# Designing a nanobody against acylphosphatase

The target was acylphosphatase from Bacillales.

Target sequence: MIKQHIVVHGKVQGVGFRNFTLAEARKLGIKGWVRNKANGTVEIEAEGTEKKMGHFLDSIAEGSKFSKVQNLDISEIDAVQHKGTFEVKY

Starting nanobody, numbered sequentially along its chain: QVQLQESGGGLVQAGGSLRLSCTTSGFTFSFALMSWFRQAPGEEREFVGRILSLDDITRYADSVKGRFTISRDNAKNTFYLQMNSLKTEDTAVYYCAALDIRPAKWYWGQGTQVTVSS

Folding the sequences together gives this model.
Amino acid sequence: MIKQHIVVHGKVQGVGFRNFTLAEARKLGIKGWVRNKANGTVEIEAEGTEKKMGHFLDSIAEGSKFSKVQNLDISEIDAVQHKGTFEVKY
Amino acid sequence: QVQLQESGGGLVQAGGSLRLSCTTSGFTFSFALMSWFRQAPGEEREFVGRILSLDDITRYADSVKGRFTISRDNAKNTFYLQMNSLKTEDTAVYYCAALDIRPAKWYWGQGTQVTVSS
């Protein structure tokens, strides 16, 4: 299992990106959460197999129709807070 | 230690073709998101395209879609950018980049210059 903290930079707030992230994560079986940050970025904690995480990161880097993803900051973490699914965190 | 080395850059006339190579070491393609970026003088680095190494799904920037193709050769640890129908606007330093999932880290090549003359 891969456990990662991801910060998404670009035109990623107010463009349906969190709902896009939720849909992709649930389709792929990724566990975790996504939220907007006050600094204009989107923050994600995600947990999944290596293959599922690769597909998830590819989807996030592509982004939703109205978003423009400019950069991903990714680090490994010890635990992802989740209840066995993926949720939007407010 | 992961290392990336680009090659194949040079001078080419508009309408021509060029193939860039990125040779990787210390890294397995099956765990990587492999990307090409470019940077023209005075501009920010821009995404060109990428390949998800697990199942060869490719993505391209709109400005190059239909003209550029990404492929790989796992036996040679090499990943390619085939550039066709080149335009003067494609002039830039081209960088290959790899996202390793374990550990979660981006690795960058040193870049190769592509110059398209009219």
């Amino acid at each position: 299992m891969i456990k990662q903290h991801i910060v998404v930079h670009g035109k990623v707030q107010g463009v349906g990106f969190r709902n896009f992230t939720l849909a992709e994560a649930r389709k792929l079986g990724i566990k975790g959460w996504v939220r907007n940050k006050a600094n204009g970025t989107v923050e994600i904690e995600a947990e999944g197999t290596e293959k599922k995480m690769g597909h998830f990161l590819d989807s996030i880097a592509e982004g939703s129709k109205f978003s423009k993803v400019q950069n991903l900051d990714i680090s490994e973490i010890d635990a992802v807070q989740h209840k066995g699914t993926f949720e939007v965190k407010y | 230690q992961v290392q990336l080395q680009e090659s194949g850059g040079g001078l080419v006339q508009a309408g021509g073709s060029l193939r860039l190579s990125c040779t990787t070491s210390g890294f397995t393609f099956s765990f990587a998101l492999m990307s090409w970026f470019r940077q023209a003088p005075g501009e920010e680095r821009e995404f060109v395209g990428r390949i998800l190494s697990l199942d060869d799904i490719t993505r391209y920037a709109d400005s190059v879609k239909g003209r550029f193709t990404i492929s790989r050769d796992n036996a040679k640890n090499t990943f390619y950018l085939q550039m066709n129908s080149l335009k003067t606007e494609d002039t830039a330093v081209y960088y290959c980049a790899a996202l390793d999932i374990r550990p979660a880290k981006w690795y960058w090549g040193q870049g190769t210059q592509v110059t398209v003359s009219s």

Every structure and outcome here was computed, and none was measured.

## CDR3 and CDR1

Under p.Ile101Val, the interface was predicted to become weaker. In the starting design, Ile101 of the binder's CDR3 lay against target Ile2 and made a backbone hydrogen bond to target Gln4. Valine keeps the branched shape but is a carbon shorter, and with it the binder could not be placed reliably. Poorer packing was a possible cause, and the starting design remained the current lead.

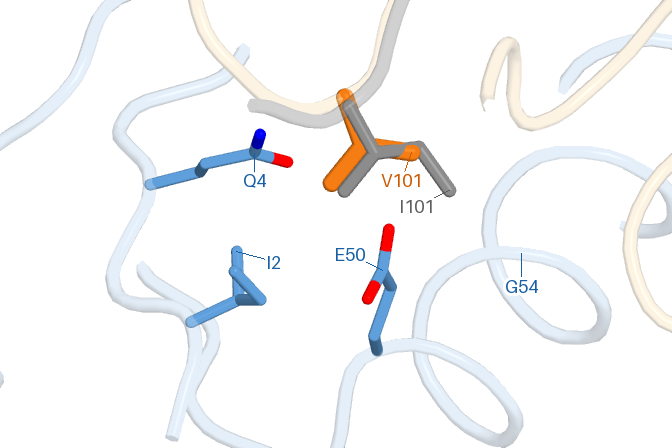
The p.Ile101Val site with target Ile2, Gln4, Glu50 and Gly54, showing the old side chain in gray, the new one in orange and target residues in blue. The close-ups each come from a single predicted structure, whose polar contacts are dashed; some don't hold up in repeat predictions, and the text doesn't count them.

If tested, p.Leu33Ile/p.Ile101Val was expected to come out behind the current lead. Binder Leu33, in CDR1, had rested on target Asp58. Again no dependable model of the complex emerged, so isoleucine at position 33 did not rescue the valine, and the pair was dropped.

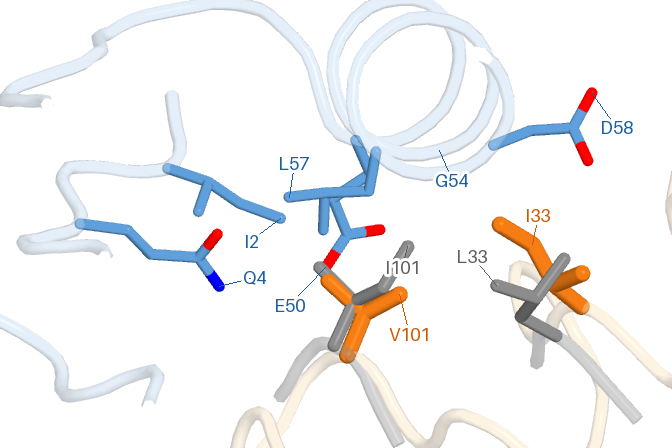
The p.Leu33Ile/p.Ile101Val sites with target Ile2, Gln4, Leu57 and Asp58.

For p.Leu33Ile/p.Pro103Lys, the computed effect on binding was strongly favorable. Binder Ile33 kept the contact with target Asp58 and also reached target Leu57, a suitable hydrophobic partner. Binder Ile101 moved off target Ile2 and onto target Gly54. Position 103 in CDR3 only grazed target Glu76, whether proline or lysine, although removing a proline can change how a loop bends. Neither change could be credited alone, and both were carried forward.

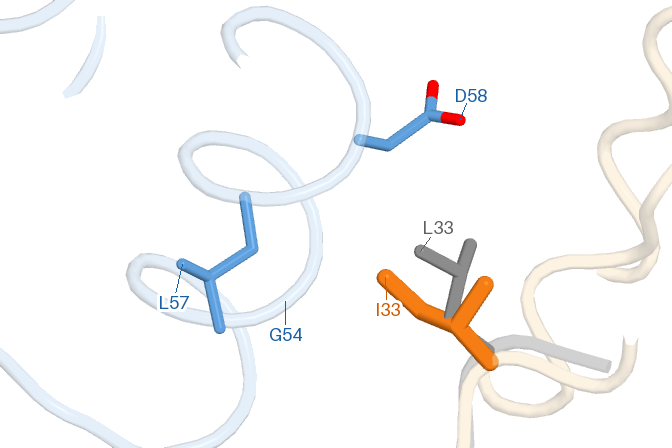
The p.Leu33Ile site with target Gly54, Leu57 and Asp58.

## The loops along the target helix

The variant p.Asp55Ser was predicted to be a much worse binder. Asp55 in CDR2 had leaned on target His55 and hydrogen-bonded to it, whereas the shorter, neutral serine merely brushed target Asp58. The whole binder shifted: its Ile33 and Arg50 lost their hold on target Asp58, Arg50 bonded instead to the backbone of target Ala61 and Val69, and binder Phe47 met target Gln70. The aspartate, which apparently helped set the binder's position, was retained.

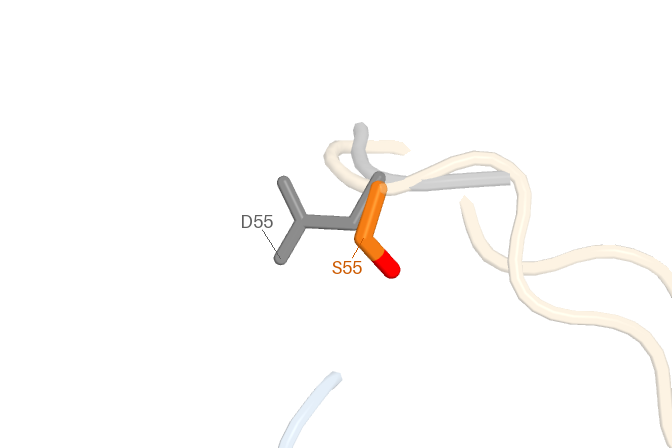
The p.Asp55Ser site, with the earlier binder superimposed on the new pose.

The binding prediction for p.Phe31Met/p.Leu52Val was a large loss. In CDR1, methionine touched target Glu50 as phenylalanine had. In CDR2, Leu52 had covered target Gly54 and His55, while the shorter valine sat on target Asp58. Binder Ile101 also lost a contact with target Leu57. Either the missing ring or the reduced reach might have loosened the fit, and neither change was kept.

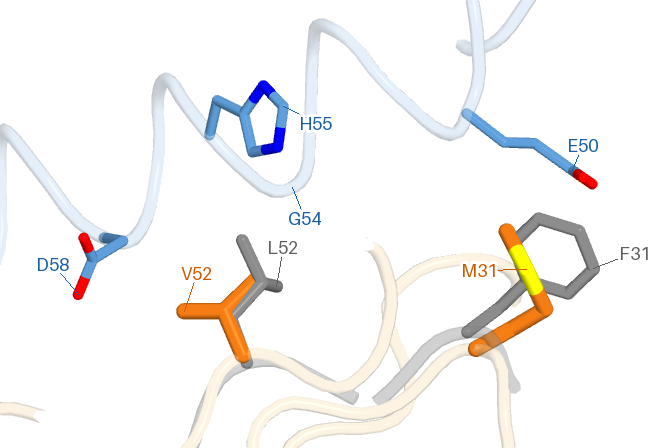
The p.Phe31Met/p.Leu52Val sites with target Glu50, Gly54, His55 and Asp58.

With p.Arg102Tyr, the modelled interface became far weaker. Arg102 in CDR3 had both packed against target Glu50 and formed a salt bridge with it. Tyrosine preserved only the packing, which suggested that this carboxylate needed a polar bond from its neighbor. The current lead kept its arginine.

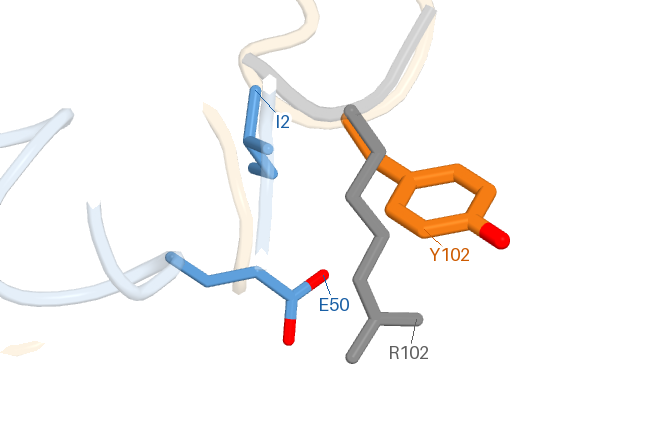
The p.Arg102Tyr site with target Ile2 and Glu50.

In a test, p.Arg50Phe/p.Arg102Lys was expected to fall far behind the current lead. Arg50 in CDR2 had formed salt bridges with target Asp58 and Glu62, hydrogen-bonded to the Asp58 backbone and touched target Ala61. Phenylalanine offers none of those polar bonds, while lysine at least preserved the positive charge that had faced target Glu50. Position 50 was therefore the likelier cause, but the discarded variant gave no trustworthy structure to confirm this.

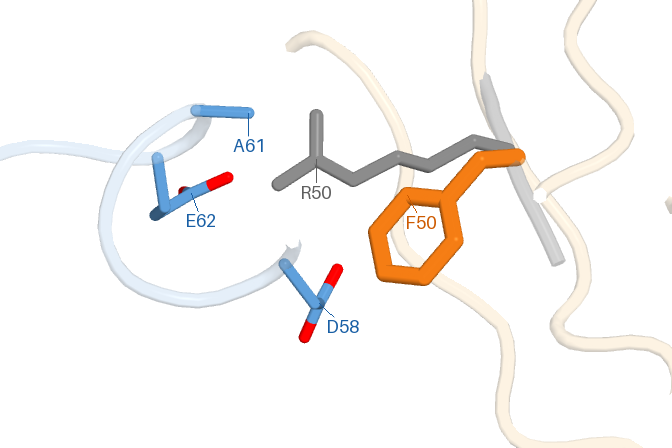
The p.Arg50Phe site, overlaid on the earlier design's pose, with target Asp58, Ala61 and Glu62.

The predicted effect of p.Leu54Phe on binding was favorable. Leu54 in CDR2 had contacted target Lys51, and phenylalanine extended across target Gly54 and His55 as well. Glycine leaves an open patch on a helix, which plausibly suited a broad, flat ring. Nearby, binder Leu52 moved from target Gly54 and His55 to Asp58, binder Ile33 let go of that aspartate, and binder Phe31 gained target Lys51. This variant became the current lead.

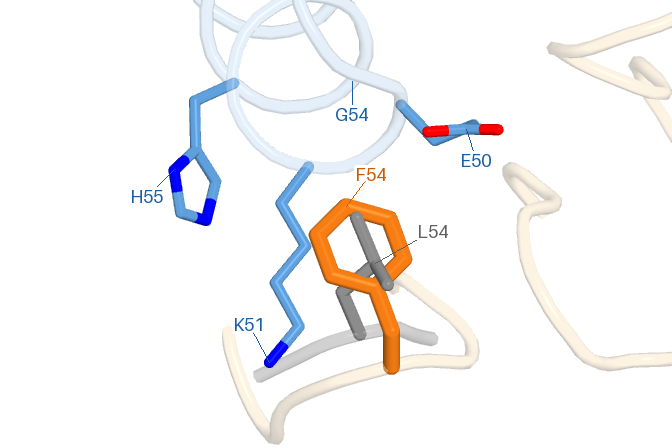
The p.Leu54Phe site with target Glu50, Lys51, Gly54 and His55.

## The acidic helix face and the neighboring strands

The pair p.Arg50Thr/p.Leu99Val was modelled as a much poorer binder. Threonine still touched and hydrogen-bonded to target Asp58, but could not replace the salt bridges to target Asp58 and Glu62. In CDR3, Leu99 had rested on target Ile74, while valine found no lasting partner. Binder Trp106 lost its bond to the target Leu72 backbone, and binder Ile101 left target Met53. New contacts, including those of framework Glu44 and Phe47 with target Gln70 and Glu62, evidently did not compensate, and the pair was set aside.

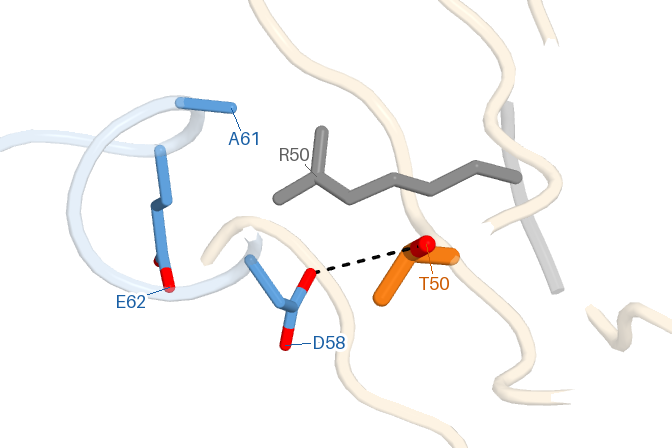
The p.Arg50Thr site with target Asp58, Ala61 and Glu62.

For p.Arg59Lys/p.Ala104His, the prediction was a large loss of binding. Arg59 in CDR2 had made a salt bridge with target Asp58, and Ala104 in CDR3 had nestled against target Gln4, Ile74, Ser75 and Glu76. The variant had no convincing placement. Histidine may have crowded the strands, or lysine may have lacked arginine's reach, and the current lead stood.

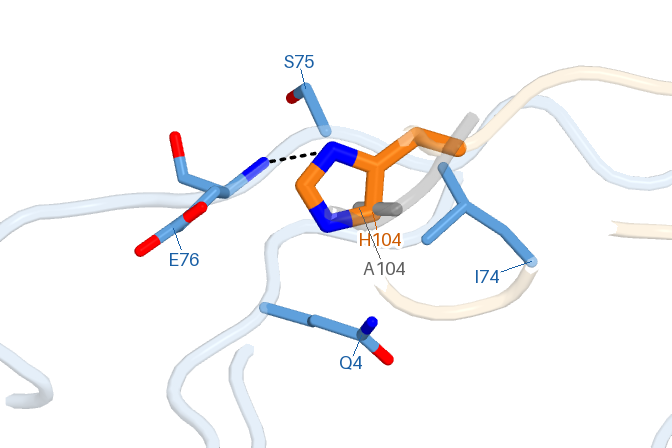
The p.Ala104His site with target Gln4, Ile74, Ser75 and Glu76.

Under p.Ile101Val/p.Arg102Ser, the interface was predicted to grow stronger. Binder Val101 kept the backbone bond to target Gln4 and the contacts with target Met53 and Gly54, and added target Leu57. Serine replaced the salt bridge to target Glu50 with a hydrogen bond, so a positive charge seemed dispensable there. Binder Ile33 also regained target Asp58. Because valine alone had harmed the starting design, its effect appeared to depend on context, whether the adjacent serine or the changes adopted earlier. Both changes entered the current lead.

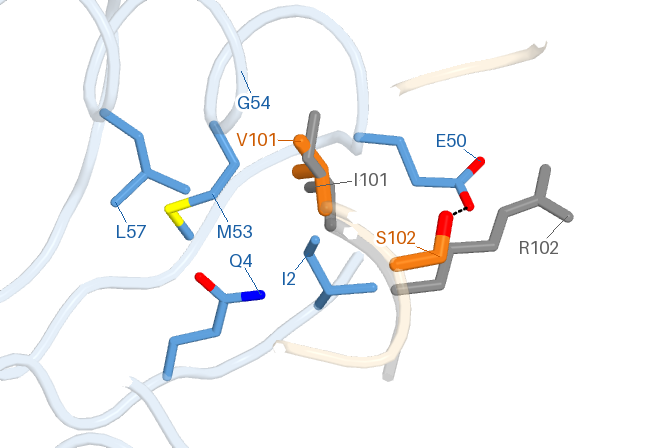
The p.Ile101Val/p.Arg102Ser sites with target Gln4, Glu50, Met53, Gly54 and Leu57.

If tested, p.Ile57Lys/p.Ser102Asn was expected to trail the current lead by a wide margin. Ile57 in CDR2 had only skimmed target His55 and Asp58, and lysine gained a salt bridge with target Glu62. Asparagine, however, lay against target Glu50 without serine's hydrogen bond. This echoed the tyrosine at the same position, though a cost from the lysine could not be excluded. Neither was adopted.

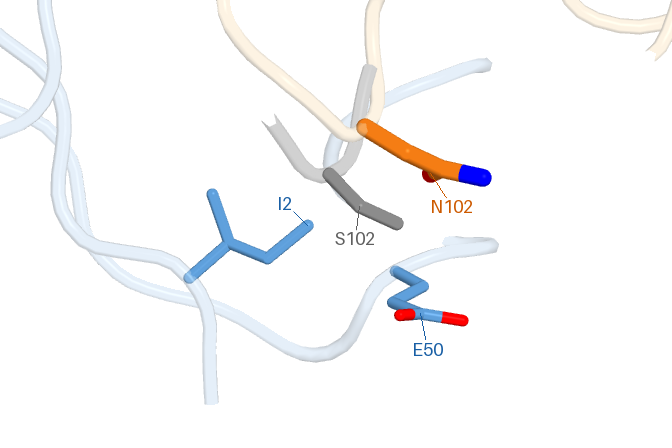
The p.Ser102Asn site with target Ile2 and Glu50.

The computed effect of p.Val101Ile/p.Trp106Asp on binding was strongly unfavorable. Isoleucine kept the backbone bond to target Gln4 but missed target Leu57. Trp106 in CDR3 had hydrogen-bonded to the backbone of target Leu72, whereas aspartate, short and lacking the indole NH donor, made no stable contact. Binder Ile33 also lost target Leu57 and Asp58, and binder Ser102 its bond to target Glu50, suggesting a general loosening. The pair was rejected.

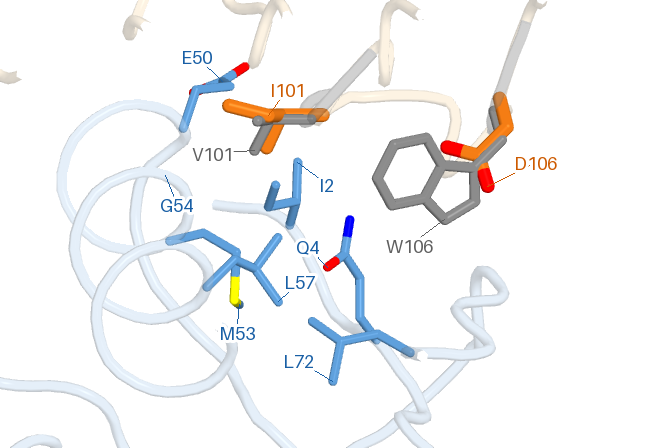
The p.Val101Ile/p.Trp106Asp sites with target Gln4, Met53, Gly54, Leu57 and Leu72.

The variant p.Arg50Leu/p.Ser102Arg was predicted to bind far less well. Leucine removed the charge that paired with target Asp58 and Glu62, and arginine replaced the serine bonded to target Glu50. No reliable complex was obtained. Since arginine at 102 had served in earlier leads, suspicion fell mainly on position 50, and neither change was kept.

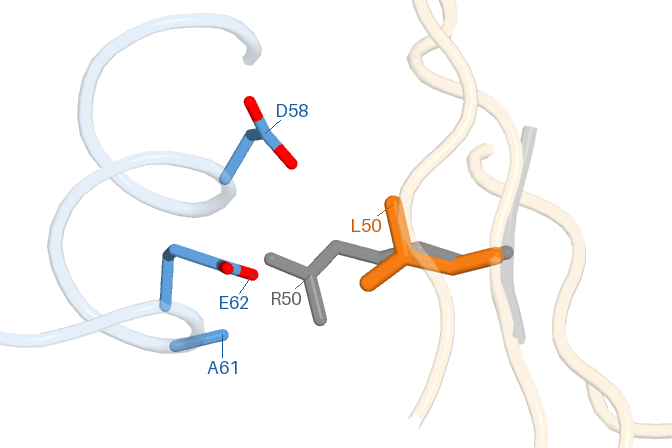
The p.Arg50Leu site, overlaid on the earlier design's pose, with target Asp58, Ala61 and Glu62.

The binding forecast for p.Val101Tyr/p.Ala104Tyr was a large loss. Binder Val101 had fitted against target Met53, Gly54 and Leu57 on the helix, and binder Ala104 against the strands. Large rings probably overfilled one or both spaces, although the model could not settle on a structure. The small residues stayed.

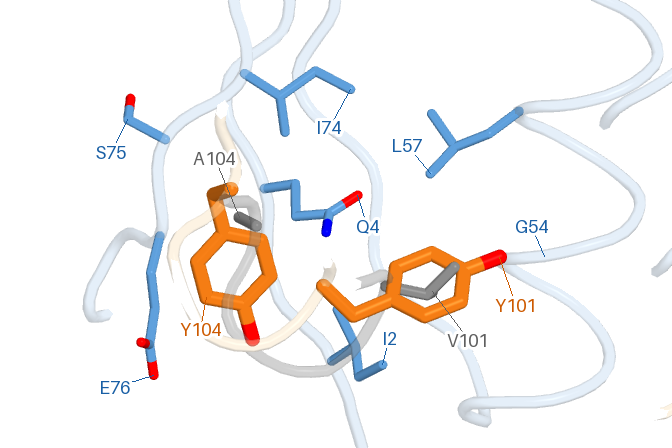
The p.Val101Tyr/p.Ala104Tyr sites with target Gln4, Gly54, Leu57, Ile74, Ser75 and Glu76.

## Around target Lys51, His55 and Ile74

With p.Phe31Ile/p.Phe54Tyr, the modelled interface became much weaker. Binder Ile31 kept the contacts with target Glu50 and Lys51. Binder Tyr54 still touched target Lys51 and His55 and gained a hydrogen bond to the Lys51 backbone, but no longer covered target Gly54. Binder Leu52 gained target His55, and the hydrogen bond to target Glu50 passed from binder Ser102 to binder Ser30. These modest exchanges did not readily explain so large a drop. Both phenylalanines were retained.

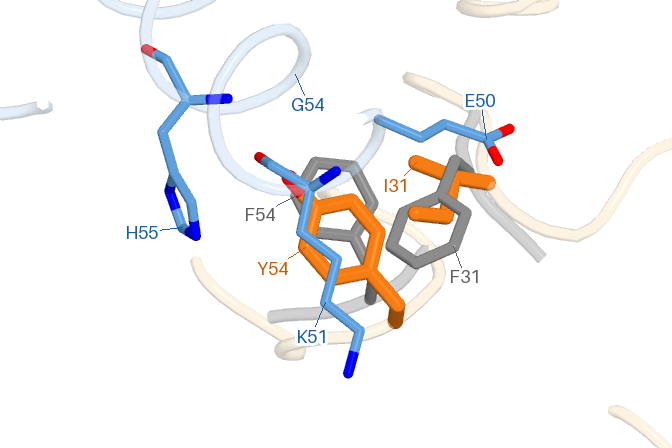
The p.Phe31Ile/p.Phe54Tyr sites with target Glu50, Lys51, Gly54 and His55.

In a test, p.Asp55Leu/p.Ala104Leu was expected to finish far behind the current lead. Leucine could not supply the hydrogen bond from binder position 55 to target His55, and at 104 it added bulk where alanine had sat close to the target strands. With no credible placement of the binder, either could have been responsible, and both were discarded.

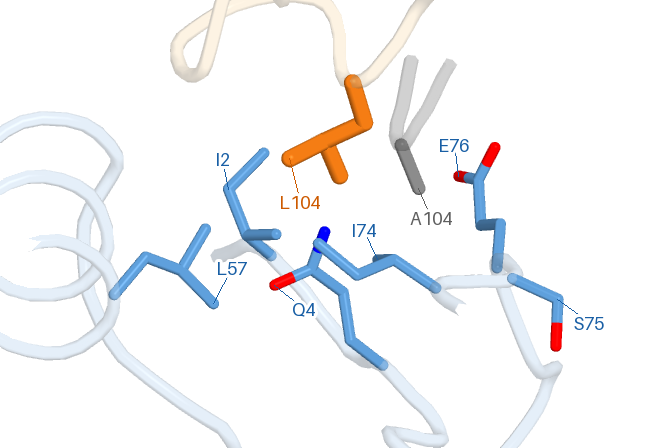
The p.Ala104Leu site with target Gln4, Ile74, Ser75 and Glu76.

## The whole interface

The best design overall carried p.Leu33Ile/p.Leu54Phe/p.Ile101Val/p.Arg102Ser/p.Pro103Lys. It was predicted to bind far better than the starting nanobody, and its interface was modelled with confidence.

Final sequence: QVQLQESGGGLVQAGGSLRLSCTTSGFTFSFAIMSWFRQAPGEEREFVGRILSFDDITRYADSVKGRFTISRDNAKNTFYLQMNSLKTEDTAVYYCAALDVSKAKWYWGQGTQVTVSS

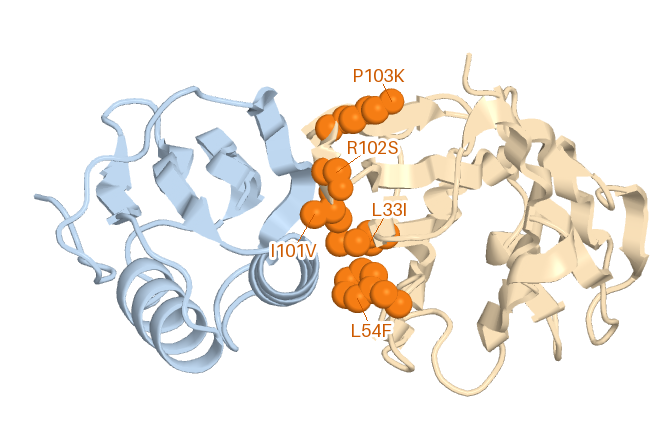
The final complex, with the target in pale blue, the binder in pale orange and side chains that differ from the start as orange spheres.

Along the target helix, the predictions favored matched polar partners: binder Arg50 for target Asp58 and Glu62, supported by binder Arg59, and binder Asp55 for target His55. At binder position 102 they favored a side chain that bonded to target Glu50, as arginine did at first and serine did beside Val101.

They also favored close hydrophobic packing. Binder Phe31 and Phe54 together covered target Glu50, Lys51, Gly54 and His55, while the branched binder residues Ile33 and Val101 met at target Leu57, the valine succeeding only in the later context. On the strands, the preferred binder kept Leu99 against target Ile74, a small Ala104, and Trp106 bonded to the target Leu72 backbone.

The predictions argued most directly against giving up the polar bonds at binder positions 55 and 102. Uncharged residues at 50, bulky ones at 104 and shorter ones at 99 or 106 also fared poorly, though each was seen only alongside another change. A new salt bridge or hydrogen bond was no guarantee of a predicted gain when established contacts were lost with it.